The target was an Hpt domain-containing protein from the PVC group of bacteria, and the sequence used may be just one domain of it. The site was a mostly helical surface with a short loop, combining hydrophobic and charged side chains.

Target sequence: MVLILLSLQVMNDIKTLIESAGDDRELAVDLLELFKEQAIEGIAALSDAVQKEDSKEAVHLAHKLVGSAIACGFIDLSQELRFIETECQREVPDDIEQRLQTVSQLLERGCNEMGRVLADEKLYEKGAYN

The binder was a nanobody, numbered sequentially along its chain rather than by an antibody scheme.

Starting nanobody: QVQLVESGGGLVQAGGSLRLSCAASGFTFDYYVMHWYRQAPGKEREWVAAIIARTGRTHYADSVKGRFTISRDNAKNTVYLQMNSLKPEDTAVYYCNVLSLSYASDPVYYWGQGTQVTVSS

Here is the predicted structure of the unmutated complex.
């Protein structure tokens, strides 16, 4: 389980980020930074909506964050956000605080791993992101 | 809701210049990447250039570096592609594409209709 999850996180789809950046390495770095900034702000807004018990806004914010995560190749993050979106359509799950912490951890870990692959010329050239 | 309108294409002699425009509406102008792509008949779509709205940073495909310049006018919500020293190989339909990463926008990708550029020998 853990080794499979770590492998999926490392191998989640940096190819999608690079393709969204026209296969340009430097643009991919800038795109990652823009995504990170917006995701941090969006997760904060999602957390606020949850605390205010505004489930309609929580669904809306989670839905949009899923789209951005997918576009940047953050697959495991998108799956956790999709779960939050789906559950909040019915009712906010009891473990929502832990799930929001997981969302933040997946964002940070994904940004660090993608940043390392983009910065490491040998990993980038070998397609280590596959 | 989001609309992209390209203009400025046409017929030009090799060595000439054209300026393409992409006018955008219906989203927040701070949280997107604007791309120019091009597609010649029978070929795959090729990325040309990009600008990051928030930072103004620009990026270019190797085939156009030094000849093409992407820029923006925030007051007009418009992105430009200045194309100099044009070659017959630049003949294509040019598309603008916006990738919006704003958590306030939906959907994430937007495409324009395209504008034809023809460069004659």
């Amino acid at each position: 389980m853990v080794l499979i999850l770590l492998s999926l996180q490392v191998m989640n789809d940096i190819k999608t980020l690079i393709e969204s950046a026209g296969d340009d390495r430097e643009l991919a770095v800038d795109l990652l930074e823009l995504f990170k900034e917006q995701a941090i702000e969006g997760i904060a807004a999602l957390s606020d909506a949850v605390q205010k018990e505004d489930s309609k806004e929580a669904v809306h914010l989670a839905h949009k964050l899923v789209g951005s995560a997918i576009a940047c190749g953050f697959i495991d993050l998108s799956q956790e956000l999709r779960f939050i979106e789906t559950e909040c359509q019915r009712e906010v799950p009891d473990d929502i605080e832990q799930r929001l912490q997981t969302v933040s951890q997946l964002l940070e870990r994904g940004c660090n791993e993608m940043g390392r692959v983009l910065a490491d010329e040998k990993l980038y050239e070998k397609g280590a992101y596959n | 809701q989001v609309q992209l309108v390209e203009s400025g294409g046409g017929l030009v002699q090799a060595g000439g210049s054209l300026r393409l425009s992409c006018a955008a509406s219906g989203f927040t102008f701070d949280y997107y990447v604007m791309h120019w792509y091009r597609q010649a008949p029978g070929k795959e779509r090729e990325w040309v250039a990009a600008i990051i709205a928030r930072t103004g940073r620009t990026h270019y495909a190797d085939s156009v570096k030094g000849r093409f310049t992407i820029s923006r006018d925030n007051a007009k919500n418009t992105v430009y592609l200045q194309m100099n020293s044009l070659k017959p190989e630049d003949t294509a339909v040019y598309y603008c594409n916006v990738l919006s990463l704003s958590y306030a926008s939906d959907p994430v990708y937007y495409w324009g209709q395209g504008t034809q550029v023809t460069v004659s020998s």

Every structure and binding outcome described here was computed, not measured. Each round mutated the working design, the best nanobody so far, and was compared with it.

Round 1 introduced S105D/Y109R in CDR3, where S105 grazed target K64 and Y109 hydrogen-bonded to target S20. The pair was expected to enhance affinity and became the working design. D105 hydrogen-bonded to target H63, while R109 lay against S20 and bonded to its backbone. Either polar contact could have helped.

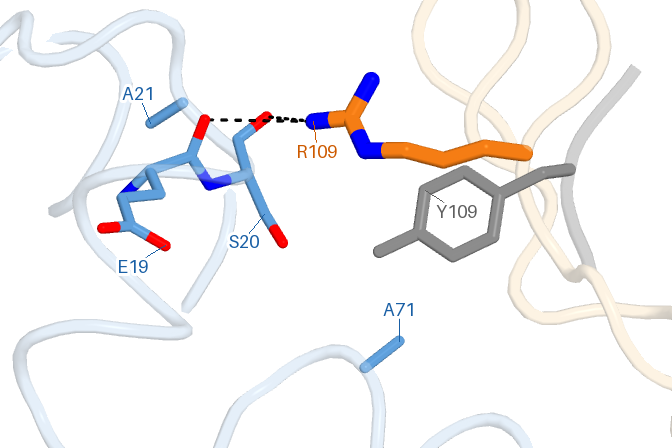
Y109R beside target E19, S20, A21 and A71, with the old side chain gray, the new one orange and target residues blue. Dashes in these pictures mark polar contacts in a single prediction; the discussion ignores those that don't recur across predictions.

Round 2 tried Y31R/L101Y. Y31 in CDR1 lay against target L34, E37 and Q38 and hydrogen-bonded to E41; L101 in CDR3 contacted target L34, F35, S68 and C72. Predicted affinity fell sharply. R31 kept only Q38, and Y101 reached just L34 and Q38, suggesting that lost hydrophobic packing was costly.

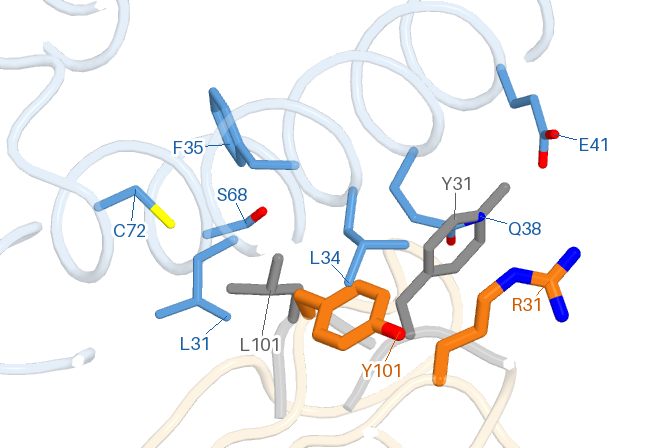
Y31R/L101Y with target L31, L34, F35, Q38, E41, S68 and C72.

Round 3 paired Y31R with A104E, whose CDR3 alanine rested on target H63 and K64. This was expected to reduce affinity. R31 formed a salt bridge with target E41 and a hydrogen bond with Q38, but E104 bonded to K64 only through backbone. The added charges apparently did not repay lost packing, including that on target L34.

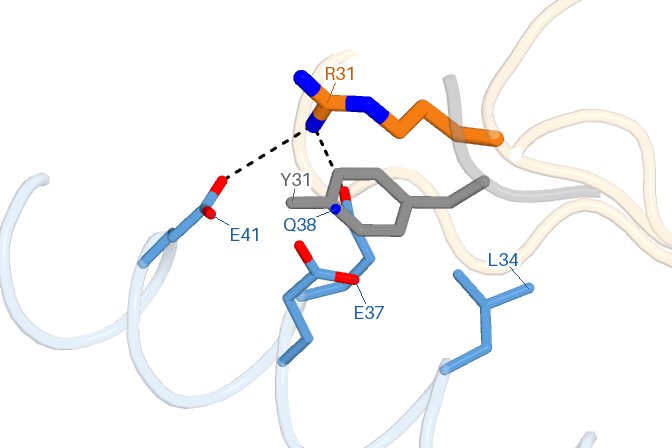
Y31R with target L34, E37, Q38 and E41.

Round 4 tested S102I/Y103L in CDR3. S102 brushed target K64, and Y103 had no consistent partner in this design. The prediction was for reduced affinity. I102 only skimmed target Q38 and K64, L103 found no partner, and binder Y31 left target E37. These small differences did not clearly explain the result.

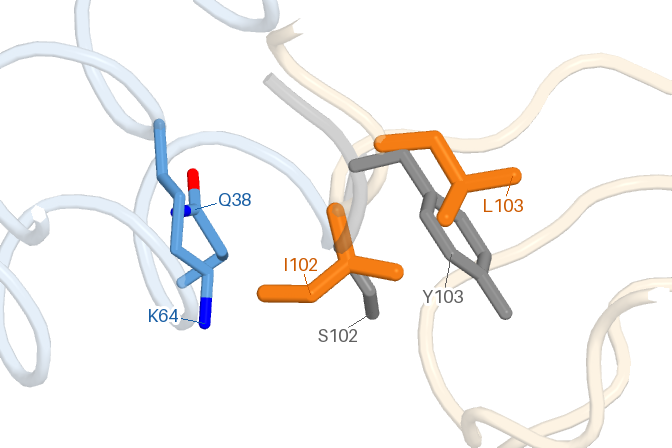
S102I/Y103L near target Q38 and K64.

Round 5 made V108A/R109W in CDR3, where V108 touched target A71 and R109 bonded to the backbone of target S20. Affinity was expected to stay about the same, and the pair was not kept. A108 lost its contact, while W109 lay on S20 without the hydrogen bond. Either neither interaction was essential or the changes offset each other.

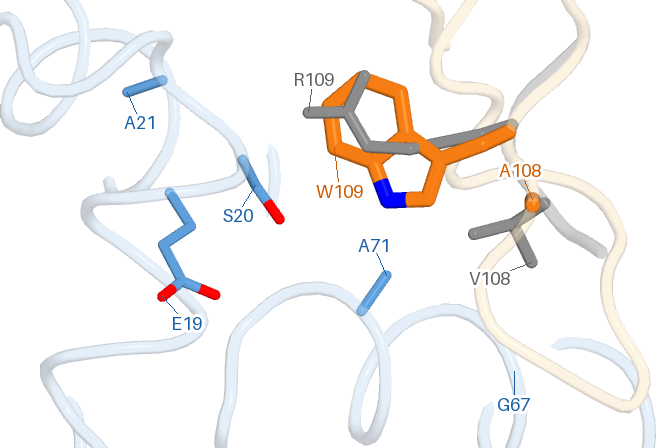
V108A/R109W with target E19, S20, A21, G67 and A71.

Round 6 brought Y31W/H59N. Y31 still spanned target L34, E37, Q38 and E41, and H59 in CDR2 contacted target E26 and L27 and hydrogen-bonded to D30. With enhanced affinity predicted, this became the working design. The nanobody shifted: W31 covered L34, E37 and Q38, N59 bonded to the target backbone at G22 and D23, and binder T55 bonded to D30. The compact amide plausibly suited the loop's exposed backbone.

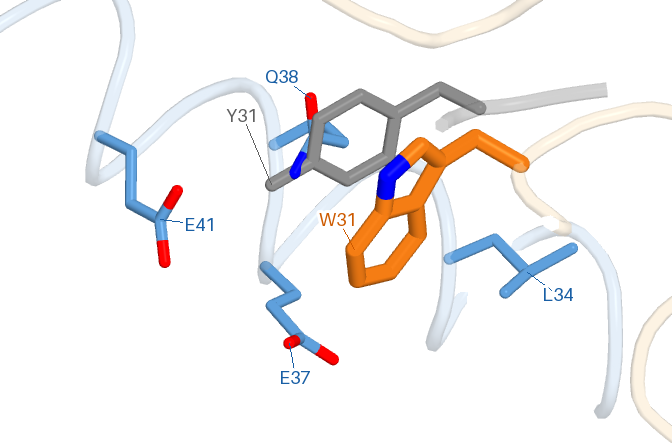
Y31W with target L34, E37, Q38 and E41.

Round 7 combined N59H with V108A. N59 held the target's G22–D24 loop, and V108 now rested on target G67 and S68. The combination was expected to reduce affinity. The pose moved, H59 returned to target E26, L27 and D30, and A108 made no lasting contact. Losing the loop bonds and binder T55's bond to D30 was a possible cause.

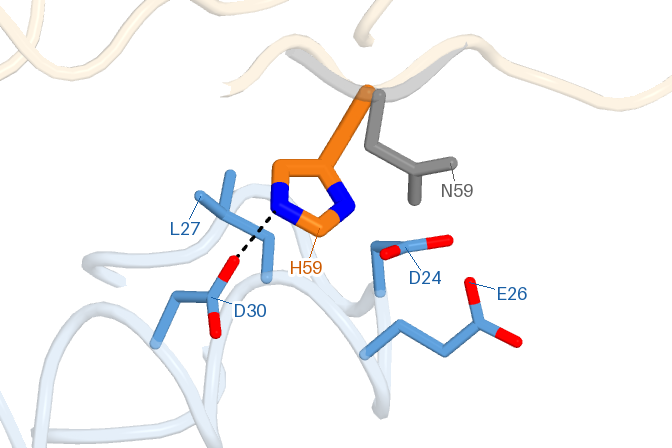
N59H with target D24, E26, L27 and D30, the old binder laid onto the new pose.

Round 8 joined N59H to L101Y, replacing the loop-bound asparagine and a leucine seated on target L31, L34, F35 and C72. A large reduction in affinity was predicted. Y101 retained those partners, but the nanobody shifted and H59 again traded the loop for D30. The histidine may have been responsible, or the tyrosine may have fitted poorly in this pose.

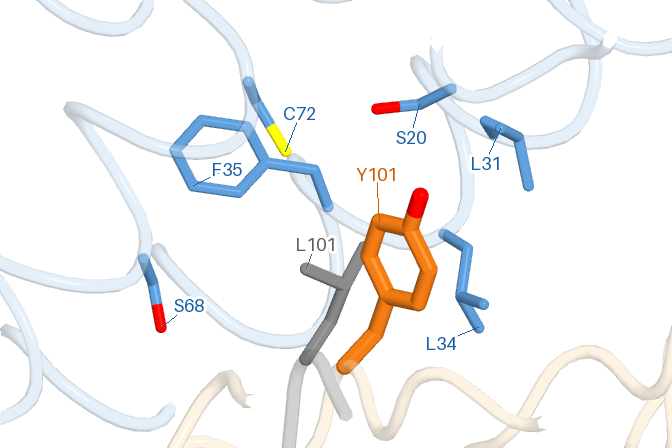
L101Y with target S20, L31, L34, F35, S68 and C72.

Round 9 examined L101Q/D106T in CDR3. L101 occupied the same hydrophobic patch, and D106 lightly touched target H60 and H63. These mutations were expected to reduce affinity greatly. In a displaced pose, Q101 only grazed target G67 and T106 target I70. A polar amide was probably a poor match for the patch.

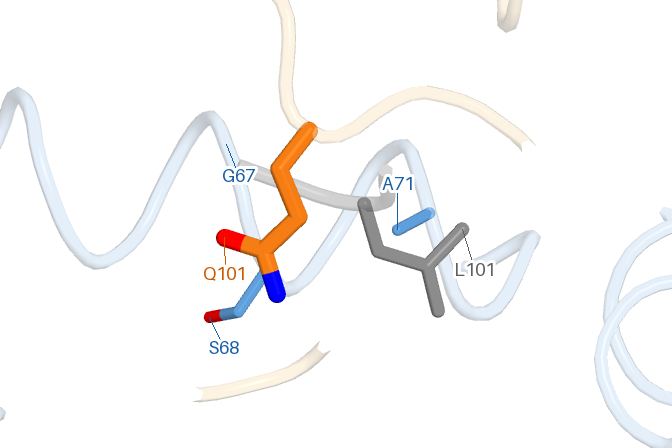
L101Q with target G67, S68 and A71, the old binder laid onto the new pose.

Round 10 tried W31Y/T58F. W31 covered target L34, E37 and Q38, while T58 in CDR2 skirted target L27. Predicted affinity was essentially unchanged, so the working design stayed. Y31 kept L34 and Q38, and F58 remained peripheral. Tyrosine thus seemed an adequate substitute for tryptophan, hinting that N59 had mattered more in round 6.

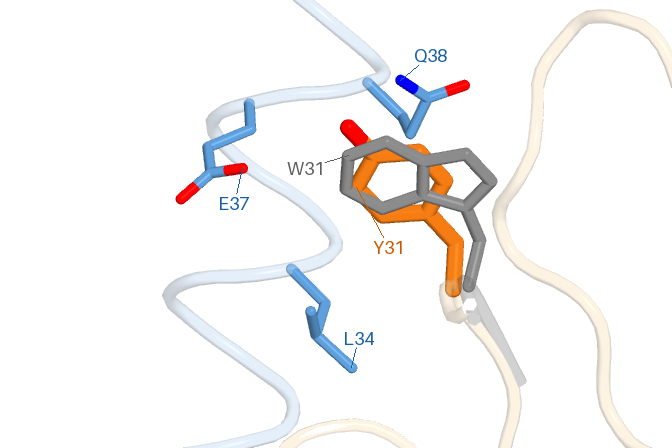
W31Y with target L34, E37 and Q38.

Round 11 made V33A/L101N. V33 in CDR1 lay at the edge of target S20, A21 and L31, and L101 covered the hydrophobic patch. Affinity was expected to drop steeply. The binder could not be placed reliably, so no new contacts could be read. Removing nonpolar bulk from both positions may have undermined docking.

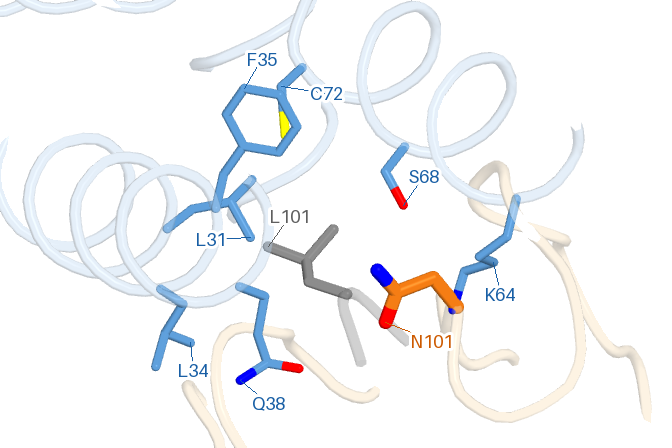
L101N with target L31, L34, F35 and C72, the variant laid onto the earlier design's pose.

Round 12 tested W31N/N59H, changing the ring on target L34, E37 and Q38 and the amide on the target loop. The pair was expected to reduce affinity substantially. N31 hydrogen-bonded to Q38 but left the other two, and H59 went back to target E26, L27 and D30. The new bonds apparently could not replace the ring's packing and the hold on the loop.

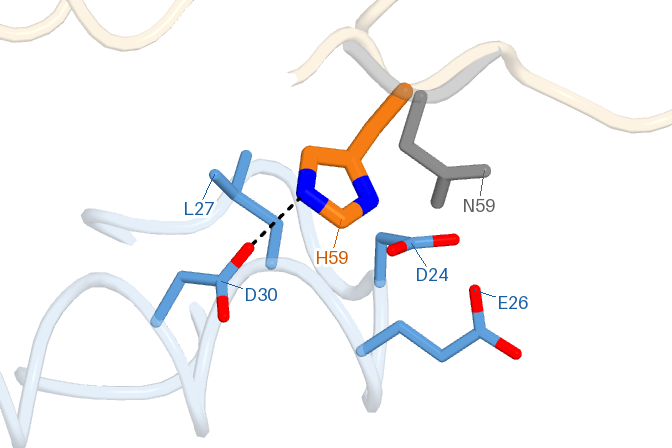
N59H with target D24, E26, L27 and D30, the old binder laid onto the new pose.

Round 13 introduced W31F/S100A, with W31 as before and S100 in CDR3 just reaching target S68. Much weaker binding was predicted. The pose changed, neither new residue held a contact, and binder R54 lost its salt bridge to target E37. An aromatic ring at 31 was evidently no guarantee, although S100 may instead have been supporting the shape of CDR3.

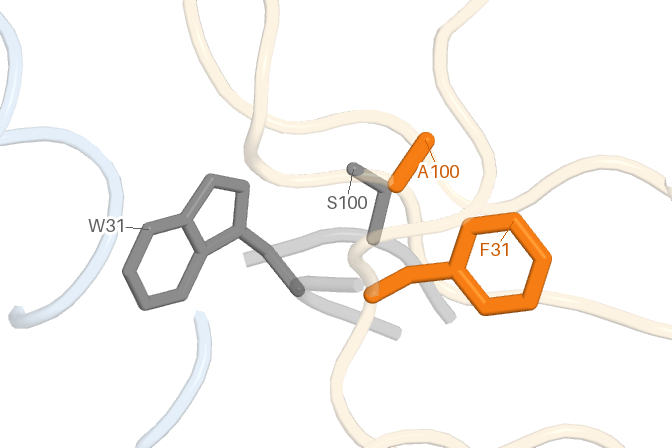
W31F/S100A, the old binder laid onto the new pose, with no target residue close enough to draw.

Round 14 combined L101Y with V108A. L101 contacted target L31, L34, F35 and C72, and V108 target G67 and S68. Together they were expected to enhance affinity, and both were carried forward. Y101 kept L31, L34 and F35 and gained a backbone hydrogen bond with S68; A108 had no steady partner, and binder S102 bonded to target Q38. The smaller alanine may have let CDR3 accommodate the ring. However, the earlier L101Y variants had also lacked either the aromatic at 31 or N59.

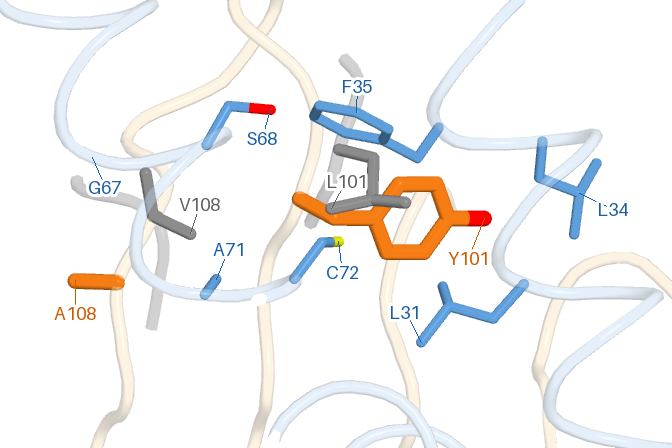
L101Y/V108A with target L31, L34, F35, G67, S68, A71 and C72.

Round 15 tried Y101E/Y103Q. Y101 covered the hydrophobic patch, and Y103 now lay across target Q38, E41, G42, L61 and L65. Expected affinity was far lower. The binder moved, E101 contacted target I70 and formed a salt bridge with R82, and Q103 made no stable contact. The ion pair seemed poor compensation for the rings' packing.

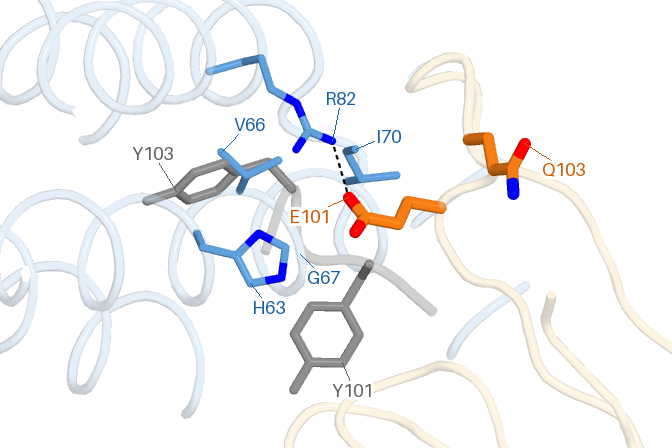
Y101E/Y103Q with target H63, V66, G67, I70 and R82, the old binder laid onto the new pose.

Round 16 made L99Y/Y103D in CDR3, where L99 touched target S20 and A71 and Y103 lay between the target helices. This was expected to reduce affinity severely. Y99 kept the leucine's partners, but D103 lost the tyrosine's and the pose shifted. A short acid was probably ill-suited to a surface formed by leucines and E41.

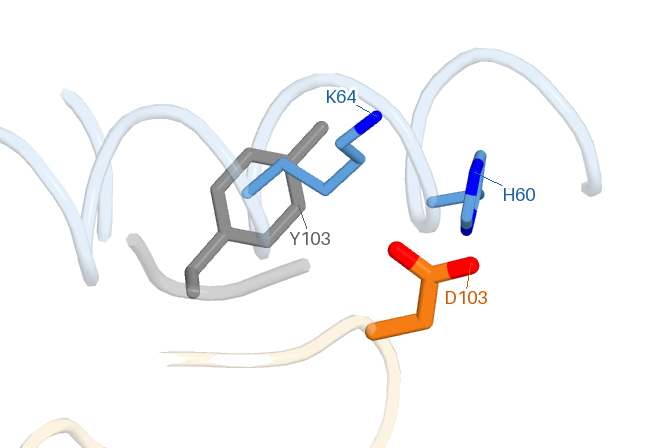
Y103D near target H60 and K64, the old binder laid onto the new pose.

Round 17 tested V33A/I52T. V33 still bordered target S20, A21 and L31, and I52 in CDR2 rested on target L27. The prediction was a major loss of affinity, and no dependable binding pose emerged. V33A had now accompanied that outcome twice, so the valine may have mattered more than its light contacts implied, though it was never changed alone.

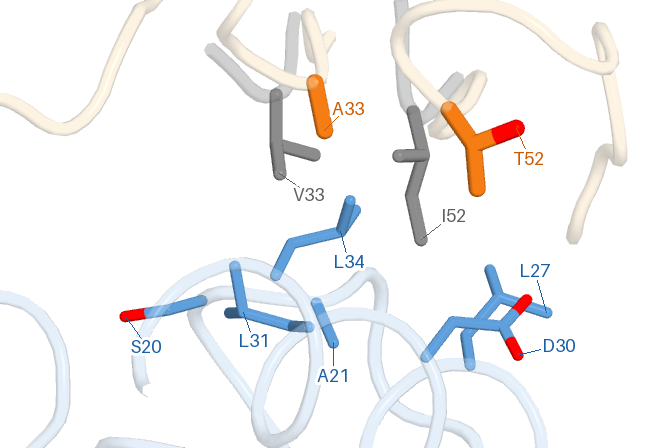
V33A/I52T with target S20, A21, L27, D30, L31 and L34, the variant laid onto the earlier design's pose.

The best design overall came from round 14 and carried Y31W/H59N/L101Y/S105D/V108A/Y109R. Its interface was confidently modelled, and it was expected to bind far more strongly than the starting nanobody.

Final nanobody: QVQLVESGGGLVQAGGSLRLSCAASGFTFDWYVMHWYRQAPGKEREWVAAIIARTGRTNYADSVKGRFTISRDNAKNTVYLQMNSLKPEDTAVYYCNVLSYSYADDPARYWGQGTQVTVSS

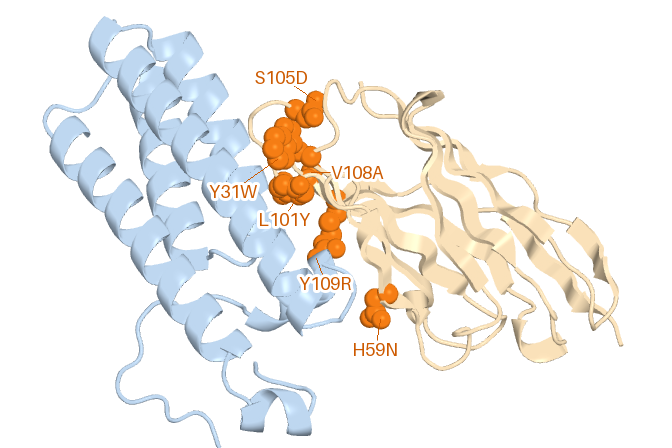
The final complex, with the target pale blue, the binder pale orange and side chains that differ from the start as orange spheres.

Because mutations came in pairs, individual preferences remained inferences. The predictions favored hydrophobic cover for target L31, L34 and F35 from binder position 101: leucine, or tyrosine when accompanied by W31, N59 and A108. They also favored tyrosine at binder 103, reaching target L61 and L65, tryptophan or tyrosine at 31 against target Q38, and asparagine at 59 to bond with the backbone of target G22 and D23. Binder V33 and I52 appeared worth keeping beside target L31 and L27.

Polar contacts completed the favored interface, with binder R57 pairing with target E26 and D30, binder D105 and D106 meeting target K64, and binder H35 and R109 bonding to target S20. The predictions argued against small polar or acidic residues at binder 101 and 103, against arginine, asparagine or possibly phenylalanine at 31, against restoring H59 and against shrinking V33. Above all, they disfavored giving up hydrophobic packing for an isolated salt bridge or hydrogen bond.